Shaping a nanobody against the tryptophan synthase alpha chain

The target is the tryptophan synthase alpha chain (trpA) of Haloarcula marismortui: MGLERAFADEPAFVPYLAAGDPNYEASLEYVEALARGGADVIELGLPFSEPIAEGKTIQNAIVRSLEAGMTPDRFFQFVEDLDVDVPLVCMTYYNLIYQYGEGDSESRSDSENASGETASQGPRPFVEKAAAVGIEGLVVPDLPGEEAGPLRTACDEFDLDLVFIVAPTTKGDRLERMLEQVSGYVYVQARLGVTGAREDVDDATEDSLARLSDWDVPKAVGFGIKTGAHAERIVSAGADGIIVGSALVDIVAEGHENGDSTDAVADRLEAKARELKEGALRGAAERPQPERT

The starting binder is this nanobody: EVQLVESGGGLVQAGGSLRLSCAASGSTFSDNHMGWYRQAPGKQRVVVALITSGGSTKYSNSVKGRFTISRDNAKNTVYLQMNSLKPEDTAVYYCARTYYVDYFTLFFHWGQGTQVTVSS

Folding the sequences together gives this model.
Amino acid sequence: MGLERAFADEPAFVPYLAAGDPNYEASLEYVEALARGGADVIELGLPFSEPIAEGKTIQNAIVRSLEAGMTPDRFFQFVEDLDVDVPLVCMTYYNLIYQYGEGDSESRSDSENASGETASQGPRPFVEKAAAVGIEGLVVPDLPGEEAGPLRTACDEFDLDLVFIVAPTTKGDRLERMLEQVSGYVYVQARLGVTGAREDVDDATEDSLARLSDWDVPKAVGFGIKTGAHAERIVSAGADGIIVGSALVDIVAEGHENGDSTDAVADRLEAKARELKEGALRGAAERPQPERT
Amino acid sequence: EVQLVESGGGLVQAGGSLRLSCAASGSTFSDNHMGWYRQAPGKQRVVVALITSGGSTKYSNSVKGRFTISRDNAKNTVYLQMNSLKPEDTAVYYCARTYYVDYFTLFFHWGQGTQVTVSS
Repeated sequence: MGLERAFADEPAFVPYLAAGDPNYEASLEYVEALARGGADVIELGLPFSEPIAEGKTIQNAIVRSLEAGMTPDRFFQFVEDLDVDVPLVCMTYYNLIYQYGEGDSESRSDSENASGETASQGPRPFVEKAAAVGIEGLVVPDLPGEEAGPLRTACDEFDLDLVFIVAPTTKGDRLERMLEQVSGYVYVQARLGVTGAREDVDDATEDSLARLSDWDVPKAVGFGIKTGAHAERIVSAGADGIIVGSALVDIVAEGHENGDSTDAVADRLEAKARELKEGALRGAAERPQPERT
Repeated sequence: EVQLVESGGGLVQAGGSLRLSCAASGSTFSDNHMGWYRQAPGKQRVVVALITSGGSTKYSNSVKGRFTISRDNAKNTVYLQMNSLKPEDTAVYYCARTYYVDYFTLFFHWGQGTQVTVSS
């Protein structure tokens, strides 16, 4: 049982950090602090160049990590150096996954080209290495399900989950086909571009969870979750877990800007993680005893 | 049912210009960020230009100063004006609907693509 196990007994808390932000050694401590705070799965962002599509908070985190020397090979070493008991998921974009294989494919290419003009081995070398270092799943936001075949095949070969994202526009037969192929959990994106602080779960979140209620896959909700109260409301509405990114990345950024010690920032991350996990637990307690199978 | 249909590709000599169009269907066009991406032969799809729902623009370094993205919400259309084209710009160009989601960009609709070929 892959990543699904993290959702089996209680609502899952799934934090995200950009690996290596603001540097390798501090980032190890921050990820470990999230685990101490109650993380059930940790999503690690693998930094890439030119993050022009990301929001400012995440762009800055990626830049800090890259300037401190993060690379794909250092990311795999980072995963090996982590001392955590919870499943790790890598979040990155498909271009980086594919490019990693070009180095390996050059050493084993049947092509006349030694310059990297040869056919890539596709995503397989990245997935093989990820599995070898203990990564249990991938999130690849730019890869639509129809184009996911080569990655799905590699993940199946090396027993990694491929986490799919369900948007409000994912409906009907398309939704059903996606859910028949899913493994691990689904990332439920409940809003499309609406900003503004709401303290209540909105109708879009409830509609998305209702559309998925007949499927046995765990549903983790991510968007704008910053507090235990947010986590509580989302789990109370039926989510099996919560995914939190920028709120945690902001803590790292603020600590770096203020020159705070690594220990002080780690303590704040642990406290925020505990707040979020406890909120999720309260949300579950507000429902009739949920069926876990 | 969201559909994205690109047009305007073709063969052009280096230094020339092309204008790509992407007609979008669906009820939420004005709420979405839109983008142009390209895939060169044997390479993966990469970002070219983005435009937010509010009209702010971002460009990859390889096209900054040469390409201009724009949108017309009344016509549900996004454009890419490509000037000073180089052979390196040869690719299939894709239109996409995107969202900023907390810590990543979600790509939930892609067009079929339009071929741009720049001869030297």

Residues are numbered sequentially along each chain, not by an antibody scheme. All structures and binding outcomes here are computed, so experiments might tell a different story.

The site includes a pocket formed by target strand residues such as Y16, E43, I165 and Y187, bordered by loops carrying I52, A53, D142 and T169. The binder's CDR3 reaches into the pocket, while its CDR2 and framework meet the surrounding surface. Each mutant makes one change to the running best, initially the starting binder.

Is L106I, in CDR3, an upgrade over the running best? Result: no, it is a predicted downgrade. Both leucine and isoleucine rest against target I165. Nearby, binder Y99 trades target L192 for A167. Branching closer to the backbone may disturb the loop, but the contacts offer no clear explanation.

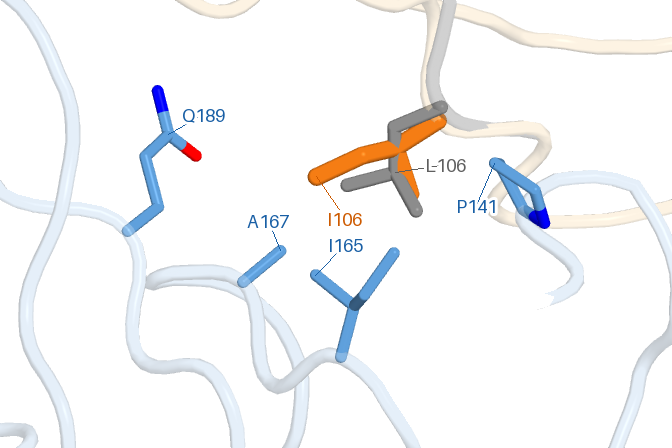
L106I beside target I165 and A167, with the old side chain in gray, the new one in orange and target residues in blue. These views use one predicted model apiece and draw its polar contacts as dashes; only those that persist from model to model count as bonds in the text.

Does L50T, in CDR2, retain, exceed or fall short of the binding of the running best? Result: it roughly retains it in the prediction, and leucine stays. Leucine lies against target I52 and A53, whereas threonine hydrogen-bonds to the backbone of target P51 as the binder shifts position. New polar contacts may offset the lost nonpolar packing.

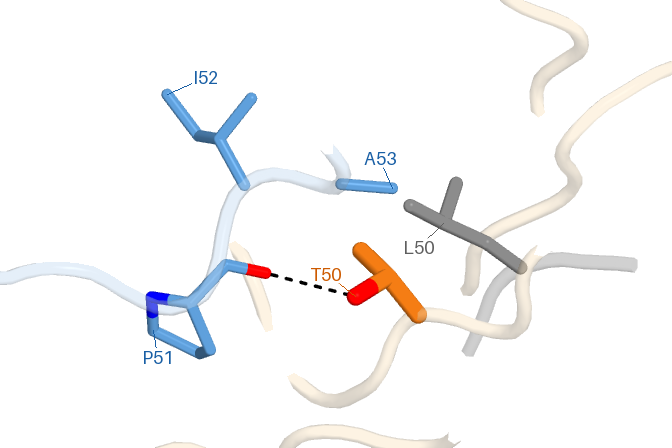
L50T with target P51, I52 and A53.

Would L50V compromise the binder's hold on the target? Result: unlikely; the predicted hold tightens greatly, and this becomes the running best. Valine keeps leucine's contacts with target I52 and A53, and binder K58 gains a hydrogen bond to target Q59. A shorter nonpolar side chain perhaps lets this surface seat more comfortably, though the contacts change little for so large a gain.

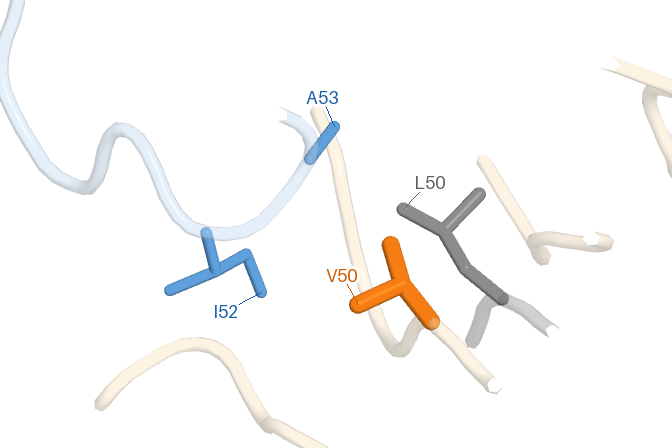
L50V with target I52 and A53.

Is the interaction likely to be reinforced by Y100T, in CDR3? Result: no, it is predicted to stay much as it is, so tyrosine remains. The ring lies along target E54 and G55. Threonine still touches E54 and adds a hydrogen bond to the target's A53 backbone, but binder V47 and V50 lose their packing on that loop. The gains and losses may cancel.

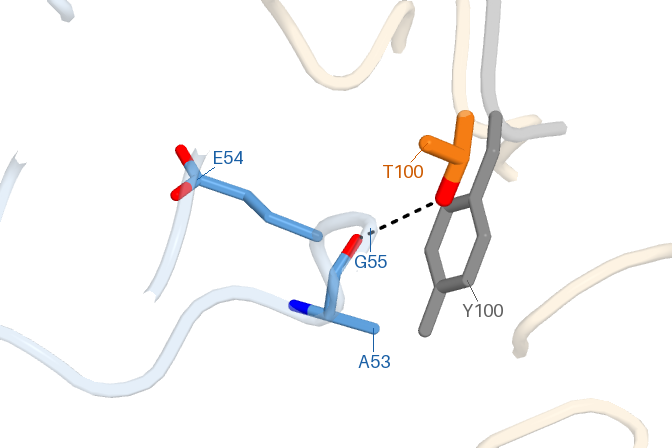
Y100T with target A53, E54 and G55.

Is V101S, also in CDR3, bad news for binding? Result: yes, predicted binding suffers badly. Valine sits against target Q189, while the serine mutant cannot be placed reliably on the target. With no new contacts to read, we can only suspect that a hydroxyl is unwelcome here.

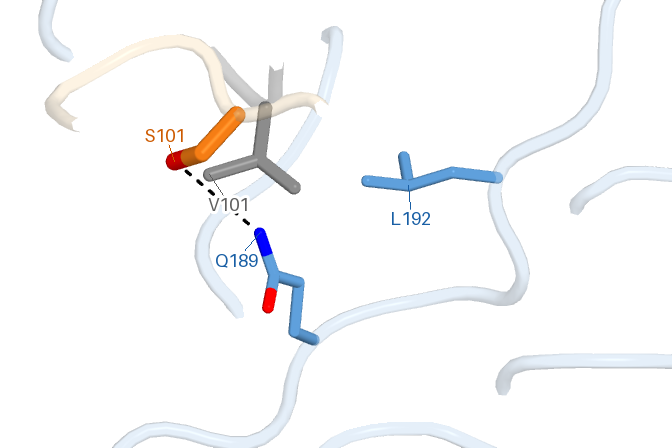
V101S with target Q189 and L192.

How would you describe the impact of V101N? Result: strongly negative, the prediction says. Asparagine puts an amide where valine met target Q189, and again no dependable bound arrangement emerges. Both polar replacements may pay a price for shedding water without finding good hydrogen-bond partners.

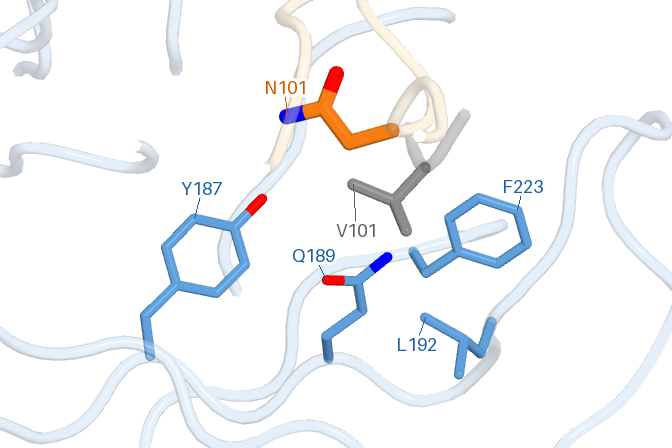
V101N with target Y187, Q189, L192 and F223.

Is V101G an upgrade for binding? Result: yes, a slight predicted upgrade, and it is carried forward. Glycine only grazes target Q189 and F223, but neighboring binder D102 now settles against F223. Valine's packing appears dispensable, and glycine may let the loop adjust without introducing a polar side chain.

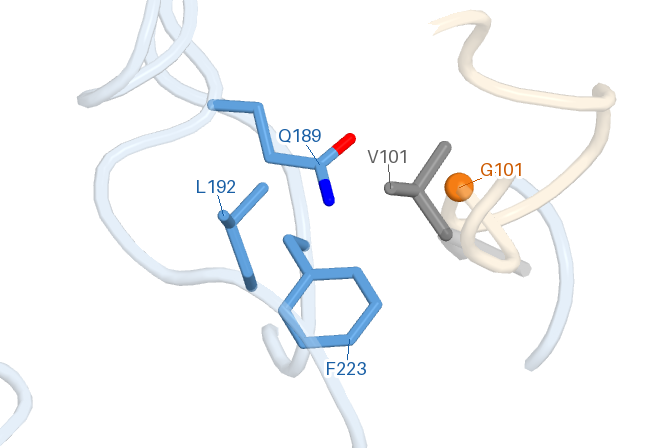
V101G with target Q189, L192 and F223.

Does F107D, further along CDR3, match, exceed or fall short of the running best? Result: its computed binding falls far short. Phenylalanine leans on target D142, whereas aspartate touches target A167 and hydrogen-bonds to T169. The binder moves, and its V47 and V50 lose contact with target I52. Losing the ring and placing a negative charge near the acidic D142 could both contribute.

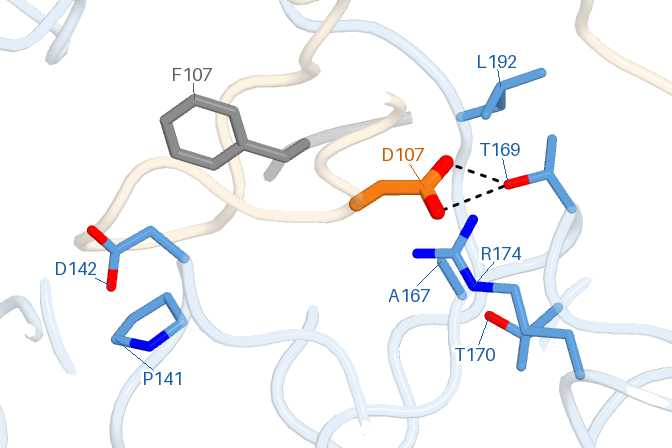
F107D with target D142, A167 and T169.

Would F108E, the next position in CDR3, loosen the binder's hold? Result: yes, the hold is expected to weaken. Phenylalanine rests on target T169, and glutamate keeps that contact while adding hydrogen bonds to target T169 and T170. However, the binder shifts, and its V47, V50 and K58 all lose their packing against target I52. The local bonds seem not to repay that distant loss.

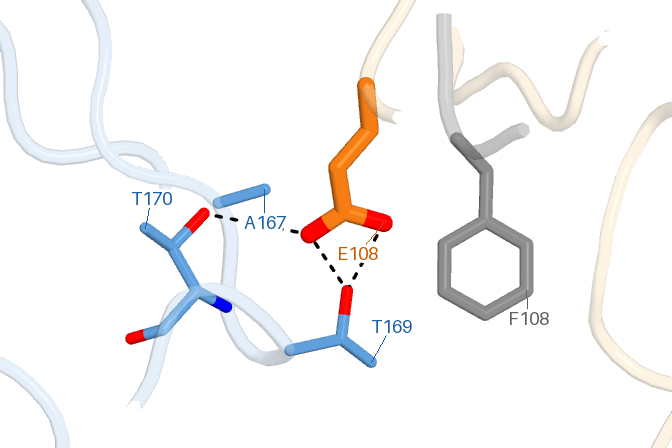
F108E with target A167, T169 and T170.

Back in CDR2, is V50S likely to reinforce the interaction? Result: no, it is predicted to undermine it severely. Serine exchanges valine's packing on target I52 and A53 for a hydrogen bond to the I52 backbone. Binder K58 also loses its packing on I52 and its bond to target Q59. Taken with leucine and threonine, this suggests that the position prefers a side chain both compact and nonpolar.

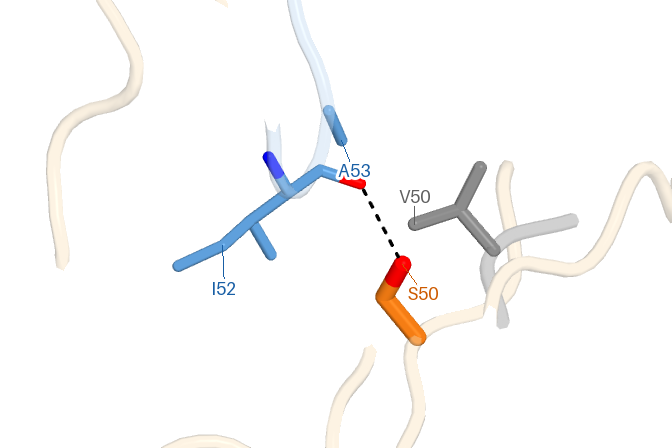
V50S with target I52 and A53.

Is F108S bad news for binding? Result: no, good news: predicted binding rises, and the change is kept. Serine still touches target T169, and its backbone now hydrogen-bonds to target R174. Binder H109 and W110 gain contacts with target T169 and P144, respectively. A small, uncharged residue may give this end of CDR3 room to settle.

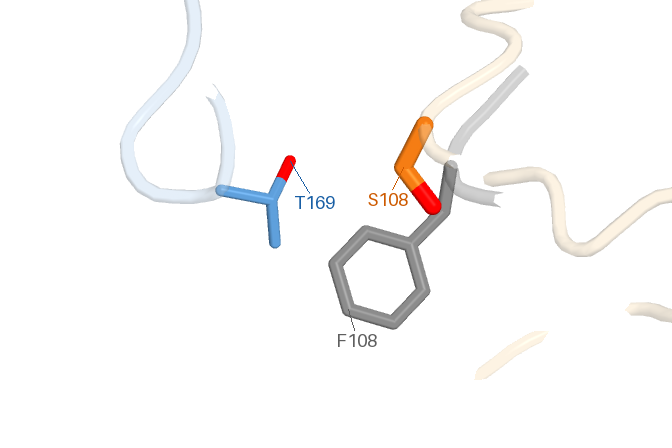
F108S with target T169.

What impact would you expect from Y103K, in the middle of CDR3? Result: a strongly negative one on modelled binding. Tyrosine sits in the pocket among target Y16, I58, Y187, I243 and G245, and hydrogen-bonds to E43. Lysine forms a salt bridge with E43 but no longer touches I58 or G245. The ion pair probably cannot make up for burying a charge and replacing a broad, rigid ring with a thin, flexible chain.

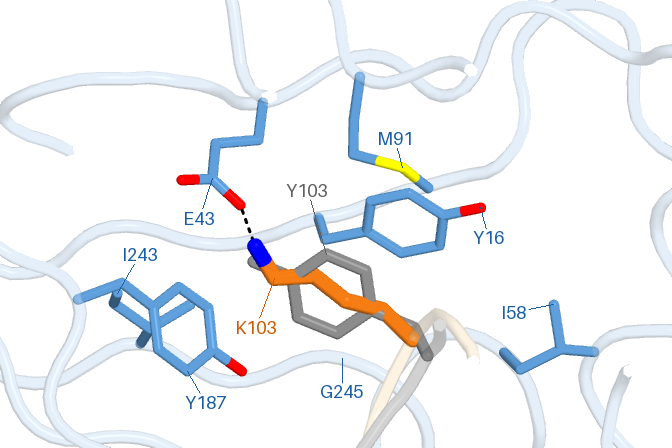
Y103K with target Y16, E43, I58, Y187 and I243.

Is T105I, in CDR3, an upgrade over the running best? Result: no, it is computed to be a downgrade. Threonine hydrogen-bonds to the target's A53 backbone and to E54, while its own backbone bonds to target E54 and Y93. Isoleucine touches A53 and E54 but keeps only the Y93 bond. Since both residues branch at the same carbon, the missing hydroxyl is a likely cause, perhaps along with the added bulk.

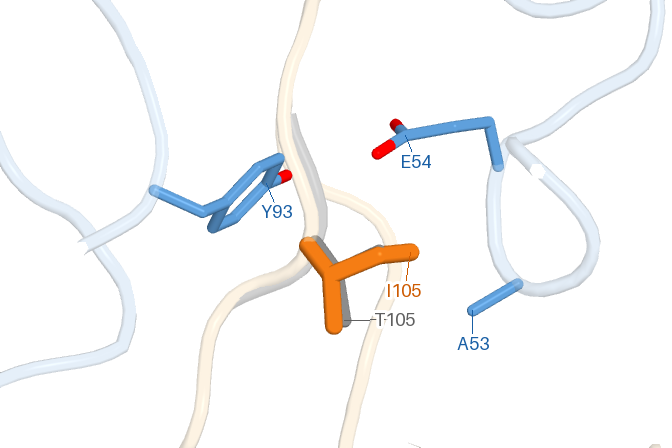
T105I with target A53, E54 and Y93.

Does S108Y retain, exceed or fall short of the binding of the running best? Result: it is predicted to fall short. Tyrosine still contacts target T169, but the backbone bond to target R174 disappears, as does the contact between binder H109 and T169. This echoes phenylalanine and supports the idea that a large ring fits less well here.

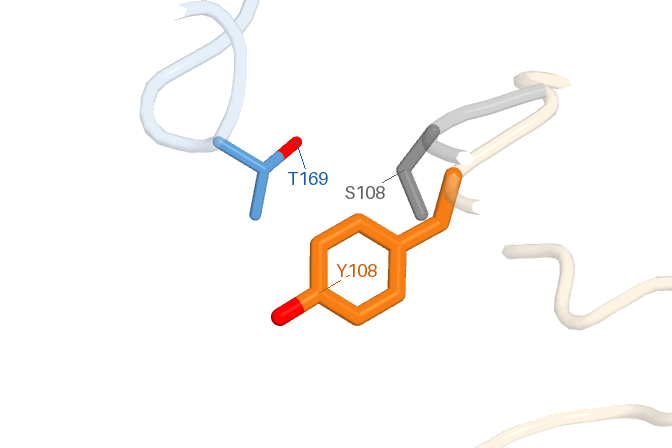
S108Y with target T169.

The best design overall carries L50V/V101G/F108S and is predicted to bind far better than the start, with a confidently modelled interface. Its sequence is: EVQLVESGGGLVQAGGSLRLSCAASGSTFSDNHMGWYRQAPGKQRVVVAVITSGGSTKYSNSVKGRFTISRDNAKNTVYLQMNSLKPEDTAVYYCARTYYGDYFTLFSHWGQGTQVTVSS

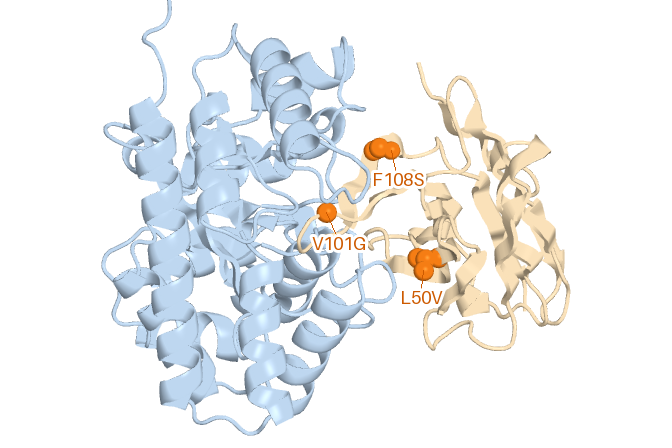
The whole final complex, with the target in pale blue, the binder in pale orange and the changes L50V/V101G/F108S as orange spheres.

So what does this target want from a binder? The predictions favor a CDR3 that fills the pocket with aromatic rings, with binder Y103 reaching target E43 and binder F104 lying against target M91, I165 and Y187. Around them, they favor the hydroxyl of binder T105 beside target A53 and E54, and the ring of binder F107 against target D142. Binder D102 bonds to target G245 and S246, and framework R45 pairs with target E147, although these two positions, like F104, are not varied here.

Elsewhere the predictions favor small binder residues: valine at 50 against target I52 and A53, serine at 108 beside target T169 and, narrowly, glycine at 101. Position 100 accepts tyrosine or threonine. They disfavor serine at 50, serine or asparagine at 101, lysine at 103, isoleucine at 105 or 106, an acid at 107 or 108, and a ring at 108. Above all, they give little reward for a new hydrogen bond or salt bridge that comes at the cost of existing packing.